The target was the ribonuclease VapC, with the sequence: MPAIDTNVLVRYLIADDRKQFETAKQFIEEAITNEALFIPVSVSVELEWVLRSLYEVKKAMIITTFNRLLEAREIEFQEESAIEIALSLYADNNADFADCLHIASAQTQGRVPLVTLDRKASRIEGAKLLV

The starting minibinder had the sequence: SERLWRRIVPAVLRELKELVEAGAPYLSPEDHAIGIRVYRAFVELFARVDFRNDDVIRLLIRHLLRKMRKVFRNEPRMYDEFKRRVNRLVRLAD

Backbone model:
Amino acid sequence: MPAIDTNVLVRYLIADDRKQFETAKQFIEEAITNEALFIPVSVSVELEWVLRSLYEVKKAMIITTFNRLLEAREIEFQEESAIEIALSLYADNNADFADCLHIASAQTQGRVPLVTLDRKASRIEGAKLLV
Amino acid sequence: SERLWRRIVPAVLRELKELVEAGAPYLSPEDHAIGIRVYRAFVELFARVDFRNDDVIRLLIRHLLRKMRKVFRNEPRMYDEFKRRVNRLVRLAD
């Protein structure tokens, strides 16, 4: 089961460069014919940042994009349960996705609270503000 | 409540184990192996999580249902019955 990096995934999802899209599409389609694709958790964090910061994709559409990927049988996320929780936290709170994922990862590992200096993140159950 | 989840979660895991076992003659060897891996992963997850966090428990059960829907995509009647049983158990916490 091969892993996929952020840039390949972005080219496929955004399709803003025809040559790179066709290269990414060919790879993804050949890989899913044979086996699932693996998304490392670090790629998930970077993907959200790239979509939001470089492509100005709105929060609701970023959440939709991740949910589509989670529904695909050919795609497996590292820490998939934490990604699921993080998306729910992200939808319901003002904290950044990365902070929501940090909290979700702590929750799935039974390592709460996540100690943070971020006031927005500290409002989420499972986080605690360092004072 | 935490006391309800401590009773409900083992029942959900029992239903999951039974589904995976019943799936053996109907699933490909690969899909059945995925089902076993999912079962073991959720047993470990629920051993670690805080049962006082109602939202986390509900989200994990929802994720478990999604994983089994993928495994049983060619046996939707088996999945639908499993989902119905799990949802009945989860409603006990409402």
């Amino acid at each position: 089961m091969p892993a996929i990096d952020t840039n390949v995934l972005v080219r496929y999802l955004i399709a803003d460069d025809r040559k790179q899209f066709e290269t990414a599409k060919q790879f993804i389609e050949e890989a899913i014919t044979n086996e699932a694709l693996f998304i490392p958790v670090s790629v998930s964090v970077e993907l959200e940042w790239v979509l939001r910061s470089l492509y100005e994709v709105k929060k609701a559409m970023i959440i939709t994009t991740f949910n589509r990927l989670l529904e695909a049988r050919e795609i497996e996320f590292q820490e998939e349960s934490a990604i699921e929780i993080a998306l729910s936290l992200y939808a319901d709170n003002n904290a950044d996705f990365a902070d929501c994922l940090h909290i979700a990862s702590a929750q799935t590992q039974g390592r709460v609270p996540l100690v943070t200096l971020d006031r927005k993140a500290s409002r989420i159950e499972g986080a605690k503000l360092l004072v | 409540s935490e006391r309800l989840w401590r009773r409900i979660v083992p029942a959900v895991l029992r239903e999951l184990k039974e589904l995976v076992e019943a799936g053996a003659p109907y699933l490909s060897p690969e899909d059945h192996a995925i089902g076993i891996r999912v079962y073991r992963a959720f047993v470990e997850l629920f051993a670690r999580v805080d049962f006082r966090n109602d939202d986390v428990i509900r989200l994990l059960i929802r994720h478990l249902l999604r994983k089994m829907r993928k495994v049983f995509r060619n046996e939707p009647r088996m999945y639908d019955e499993f989902k119905r049983r799990v949802n009945r158990l989860v409603r006990l916490a409402d």

The structures here were computed, and every effect on binding is a prediction from the modelled interface, not a measurement.

The first candidate carried L60N, in the binder's third helix, where the leucine lay against target I85. Predicted affinity was far lower, and the binder could not be placed reliably. A polar amide was probably a poor partner for the isoleucine's hydrocarbon side chain.

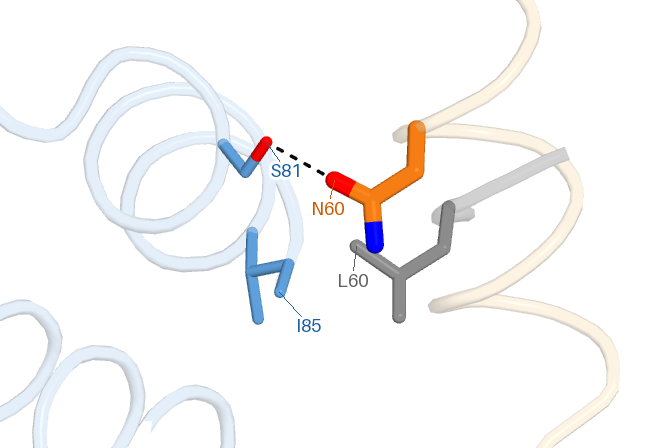
L60N near target S81 and I85, with the old side chain in gray, the new one in orange and target residues in blue. In every panel, a dashed line is a polar contact in that particular model; the text counts only contacts that most of the models share.

Next came R73H, in a binder loop whose arginine rested against the target's own R73. This candidate ranked higher and became the parent sequence. The histidine kept the contact and added a hydrogen bond to that arginine, while binder K70 gained a salt bridge to target E80. Relieving the repulsion between two positive charges likely helped.

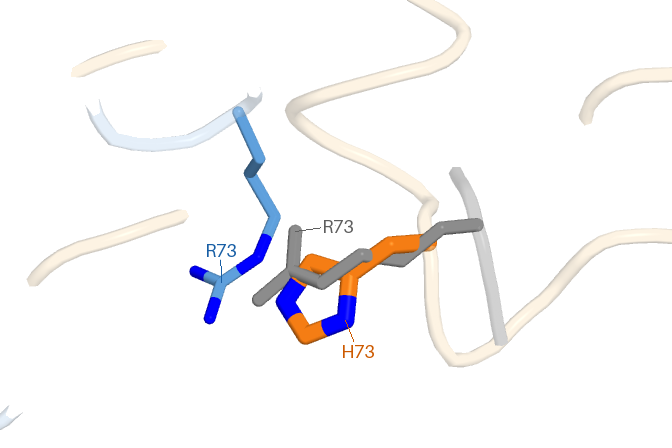
R73H beside target R73.

K70Y replaced a third-helix lysine that, besides pairing with target E80, touched target R73 and hydrogen-bonded to the target backbone at L70 and A72. It ranked far lower. No dependable complex emerged, but tyrosine presumably could not reproduce the polar contacts of a flexible, charged lysine.

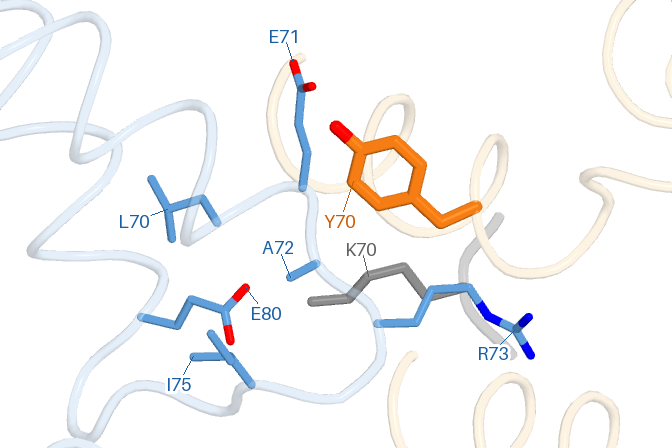
K70Y among target L70, A72, R73 and E80.

L59V shortened a third-helix side chain that sat against target I85 and S88. Predicted affinity was much higher, and the mutation joined R73H in the parent sequence. The valine settled against target E84 and I85, binder V56 reached I85 too, and binder R66 gained a hydrogen bond to target N67. The smaller residue may have let the helix seat better, although binder H63 lost its bond to target S81 and binder K70 its salt bridge.

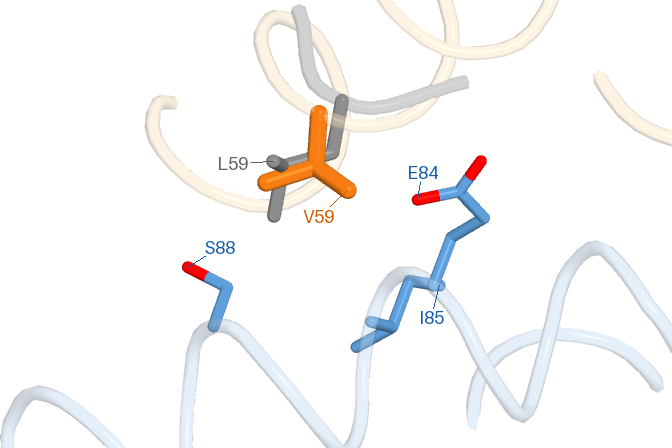
L59V with target E84, I85 and S88.

R48M/L60F changed the leucine on target I85 along with a second-helix arginine that touched target Q109 and hydrogen-bonded to the backbone of target T108. The pair ranked far below the parent sequence and gave no trustworthy binding mode. Methionine cannot donate that bond and phenylalanine needs more room, so either could have been responsible.

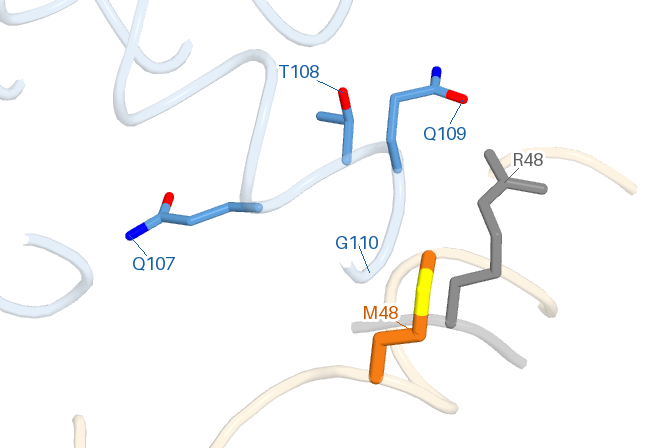
R48M near target Q107, T108 and Q109.

V49A/L60F combined the same leucine replacement with the trimming of a loop valine that only grazed target Q107 and T108. Predicted affinity was lower. Binder A49 lay against T108, but F60 had no lasting contact. The binder's loop appeared to rearrange, with D50 forming a backbone hydrogen bond to target Q107, F51 meeting target I85 and N53 leaving target E125. The new contacts apparently did not make up for the old.

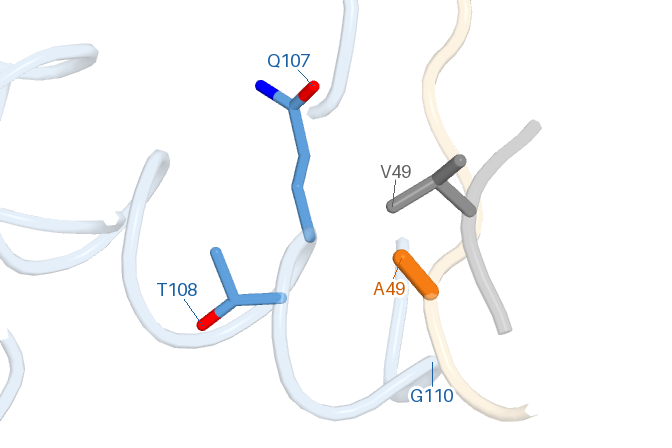
V49A near target Q107, T108 and G110.

With V59N, an amide replaced the valine lying on target E84 and I85. The candidate ranked far lower. The asparagine only brushed target I85 and S88, and binder V56 lost I85. Binder H63 gained hydrogen bonds, but the nonpolar contact around I85 seemed to matter more.

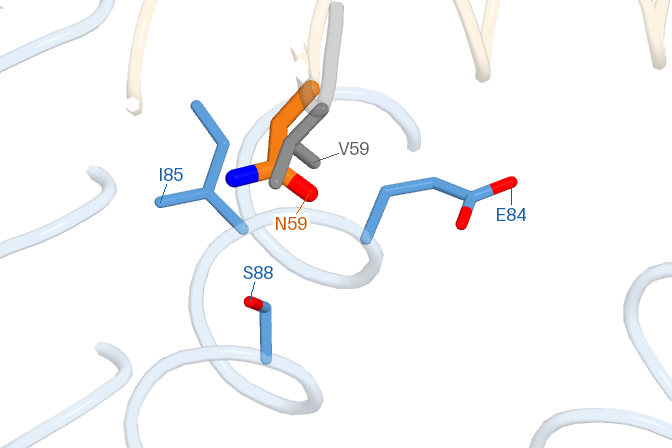
V59N with target E84, I85 and S88.

K70W returned to the lysine that bonded to the backbone of target L70 and A72. Predicted affinity came out much lower. Tryptophan rested on target L70, E71 and R73 without those bonds, and binder R66 lost its bond to target N67. Covering this surface was probably no substitute for satisfying its backbone carbonyls.

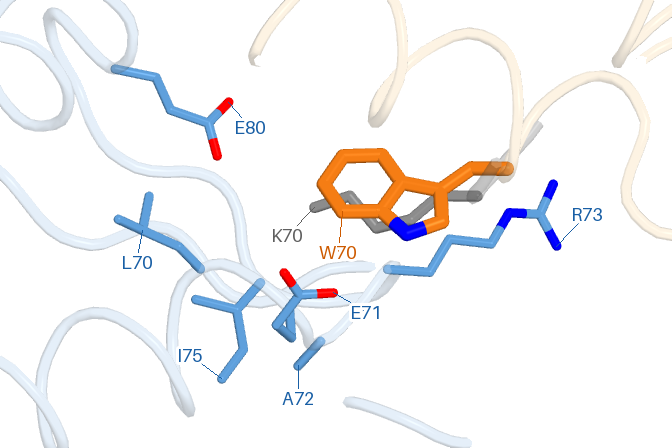
K70W among target L70, E71, A72 and R73.

L45I/H63N altered a second-helix leucine touching target T108 and a third-helix histidine that lay across target E80, S81 and E84, hydrogen-bonding to E84. This combination ranked far lower. Binder N63 bonded to all three, but I45 made only glancing contact, and binder R48 traded its bond to the target T108 backbone for one to Q109. Looser packing may have outweighed the added bonds, though neither mutation was tested alone.

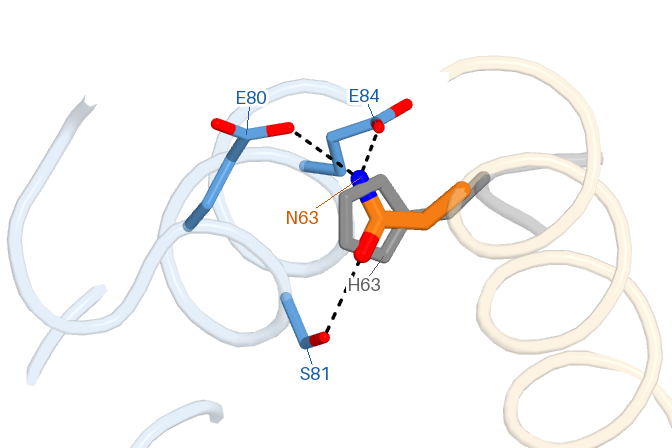
H63N facing target E80, S81 and E84.

In N53L/R66D, the loop asparagine had touched target E125, while the third-helix arginine had formed salt bridges with target E71 and E84 and a hydrogen bond with N67. Predicted affinity was far lower, with no reliable placement of the binder. An aspartate between two glutamates would be expected to repel them, but N53L may have contributed as well.

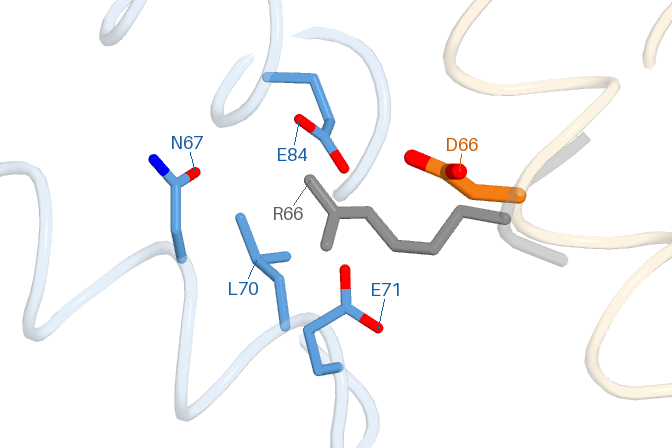
R66D with target N67, L70, E71 and E84.

H63E changed only the histidine spanning target E80, S81 and E84. It ranked far below the parent sequence. The new glutamate hydrogen-bonded to S81 but sat close to both target glutamates, making charge repulsion the likely cause.

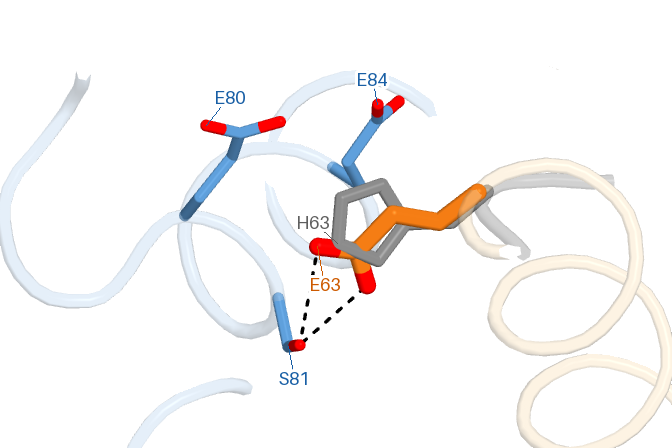
H63E facing target E80, S81 and E84.

L60F was then tried alone, at the leucine contacting target I85. The result was a much lower predicted affinity. The ring still touched I85, but binder V56 no longer did, binder N53 left target E125, and binder D31 lost a salt bridge to target R73. Its bulk may have shifted the binder. The milder loss with V49A/L60F suggested that V49A had partly accommodated it.

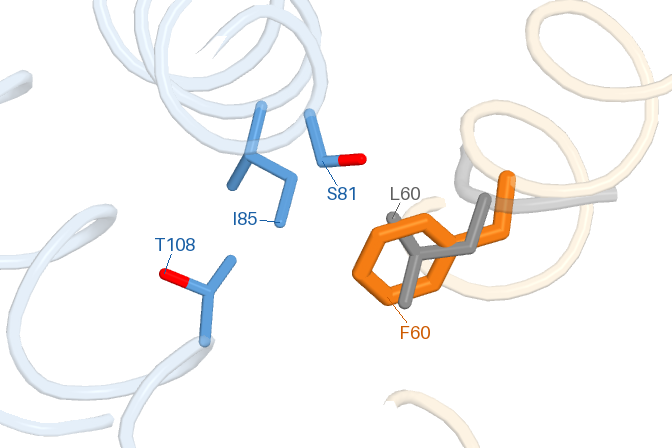
L60F near target S81, I85 and T108.

K67G removed a third-helix side chain that formed a salt bridge with target E80. The candidate ranked far lower, and its bound position was uncertain. Glycine gives up the charge pair and also tends to destabilize helices, so both effects could have played a part.

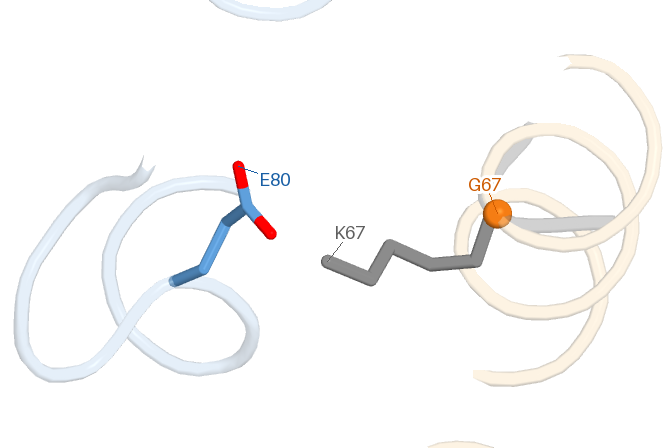
K67G near target E80, with the variant laid onto the parent sequence's pose.

V56D/V59F replaced two third-helix valines that shared target I85, the second also touching target E84. Predicted affinity was far lower, and no convincing complex formed. A charge against a nonpolar surface and a large ring in a snug site were both plausible causes.

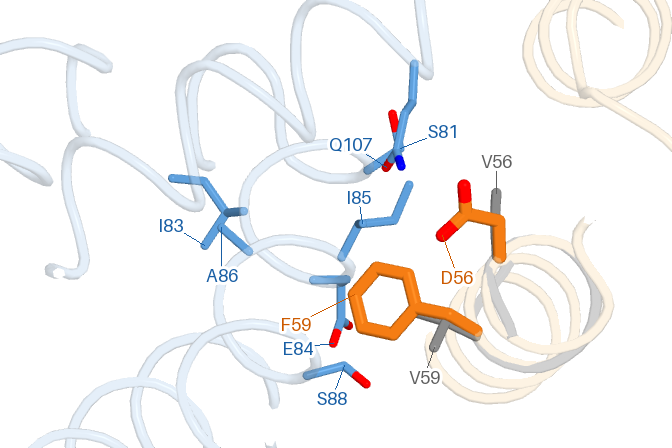
V56D/V59F around target E84, I85, S88 and Q107, with the variant laid onto the parent sequence's pose.

V59I/R69M slightly enlarged the valine on target E84 and I85 and replaced a third-helix arginine paired with target E71. It ranked much lower. The isoleucine kept the valine's contacts and reached target S88, as leucine had, while the methionine found no steady partner. The lost salt bridge, the added bulk or both may have been to blame.

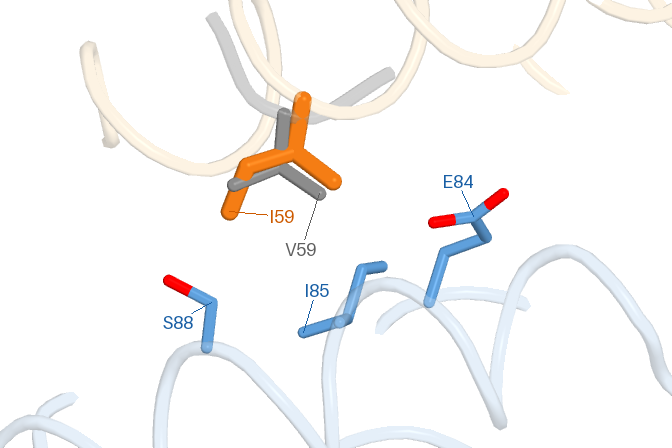
V59I with target E84, I85 and S88.

D55R/H73W changed a third-helix aspartate with no persistent target contact and the loop histidine bonded to target R73. Predicted affinity was higher, and both mutations entered the parent sequence. Binder R55 formed a salt bridge with target D92, lay against target L89 and hydrogen-bonded to the side chain and backbone of target S88. Binder W73 stayed against target R73 without the hydrogen bond, and binder H63 gained bonds to target E80 and S81. The new arginine's contacts offered an appealing explanation, but its effect was not separated from the tryptophan's.

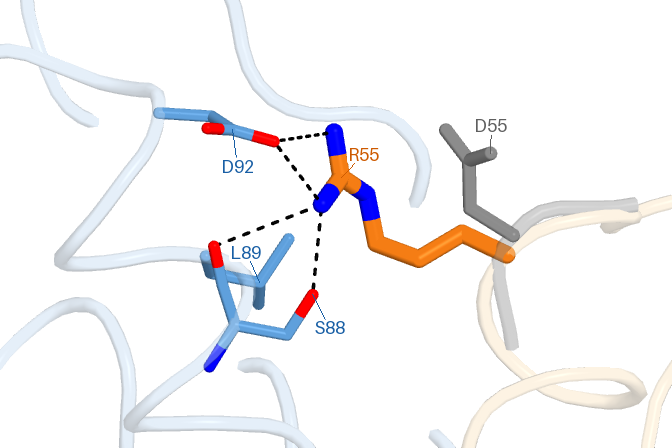
D55R beside target S88, L89 and D92.

V56W enlarged the valine that now touched target I85 and Q107. This candidate ranked far lower. Tryptophan kept both contacts and reached target I103 and A104, but binder R48 came off target Q109, binder R55 lost its bond to the target S88 backbone, and binder N53 left target E125 as the like-charged binder D50 approached it. The ring probably made room for itself at its neighbours' expense.

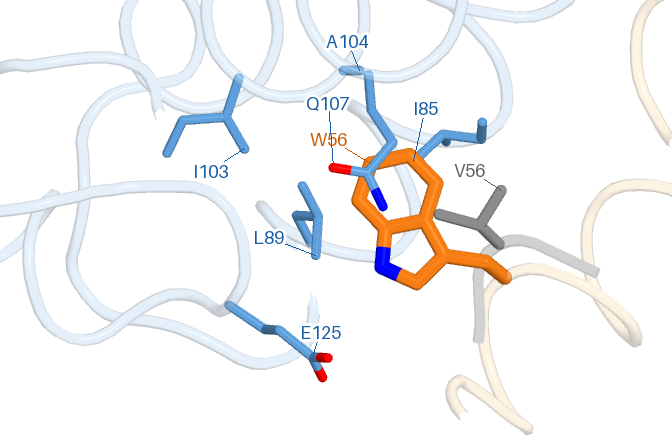
V56W among target I85, I103, A104, Q107 and E125.

The best design overall carried D55R/L59V/R73W and ranked far higher than the start, with a confidently predicted interface. Its sequence was: SERLWRRIVPAVLRELKELVEAGAPYLSPEDHAIGIRVYRAFVELFARVDFRNDRVIRVLIRHLLRKMRKVFWNEPRMYDEFKRRVNRLVRLAD

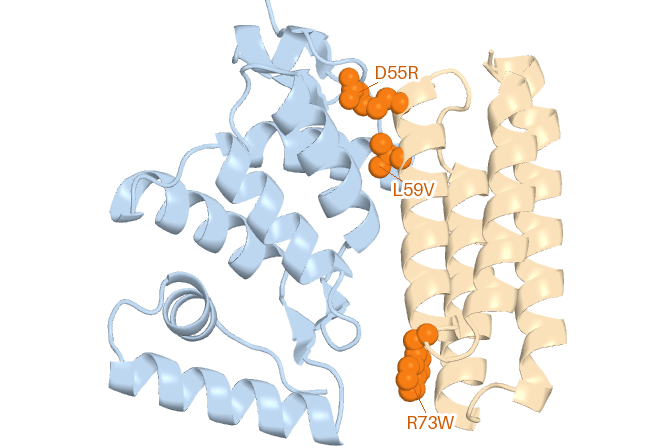
The final complex, with the target in pale blue, the binder in pale orange and side chains that differ from the start as orange spheres.

Taken together, the predictions favored a binder whose third helix covered target I85 with modest aliphatic side chains: V56, V59 and L60. Around that patch, they favored positive binder residues facing the target's acids, with R55 at D92, R66 at E71 and E84, K67 at E80 and R69 at E71. Binder H63 suited the site by target S81, and binder K70 supplied hydrogen bonds to the target backbone. Binder L45 and R48 held the edge at target T108, although they, like R55, R66 and R69, were changed only alongside other mutations. Opposite target R73, a neutral ring was preferred to another arginine.

The changes to avoid in the binder were polar or bulky residues around target I85, acids facing the target's glutamates, aromatic rings at position 70 and glycine at position 67. Extra contacts were no guarantee of higher predicted affinity, and a side chain that fitted its site could rank well above a larger one.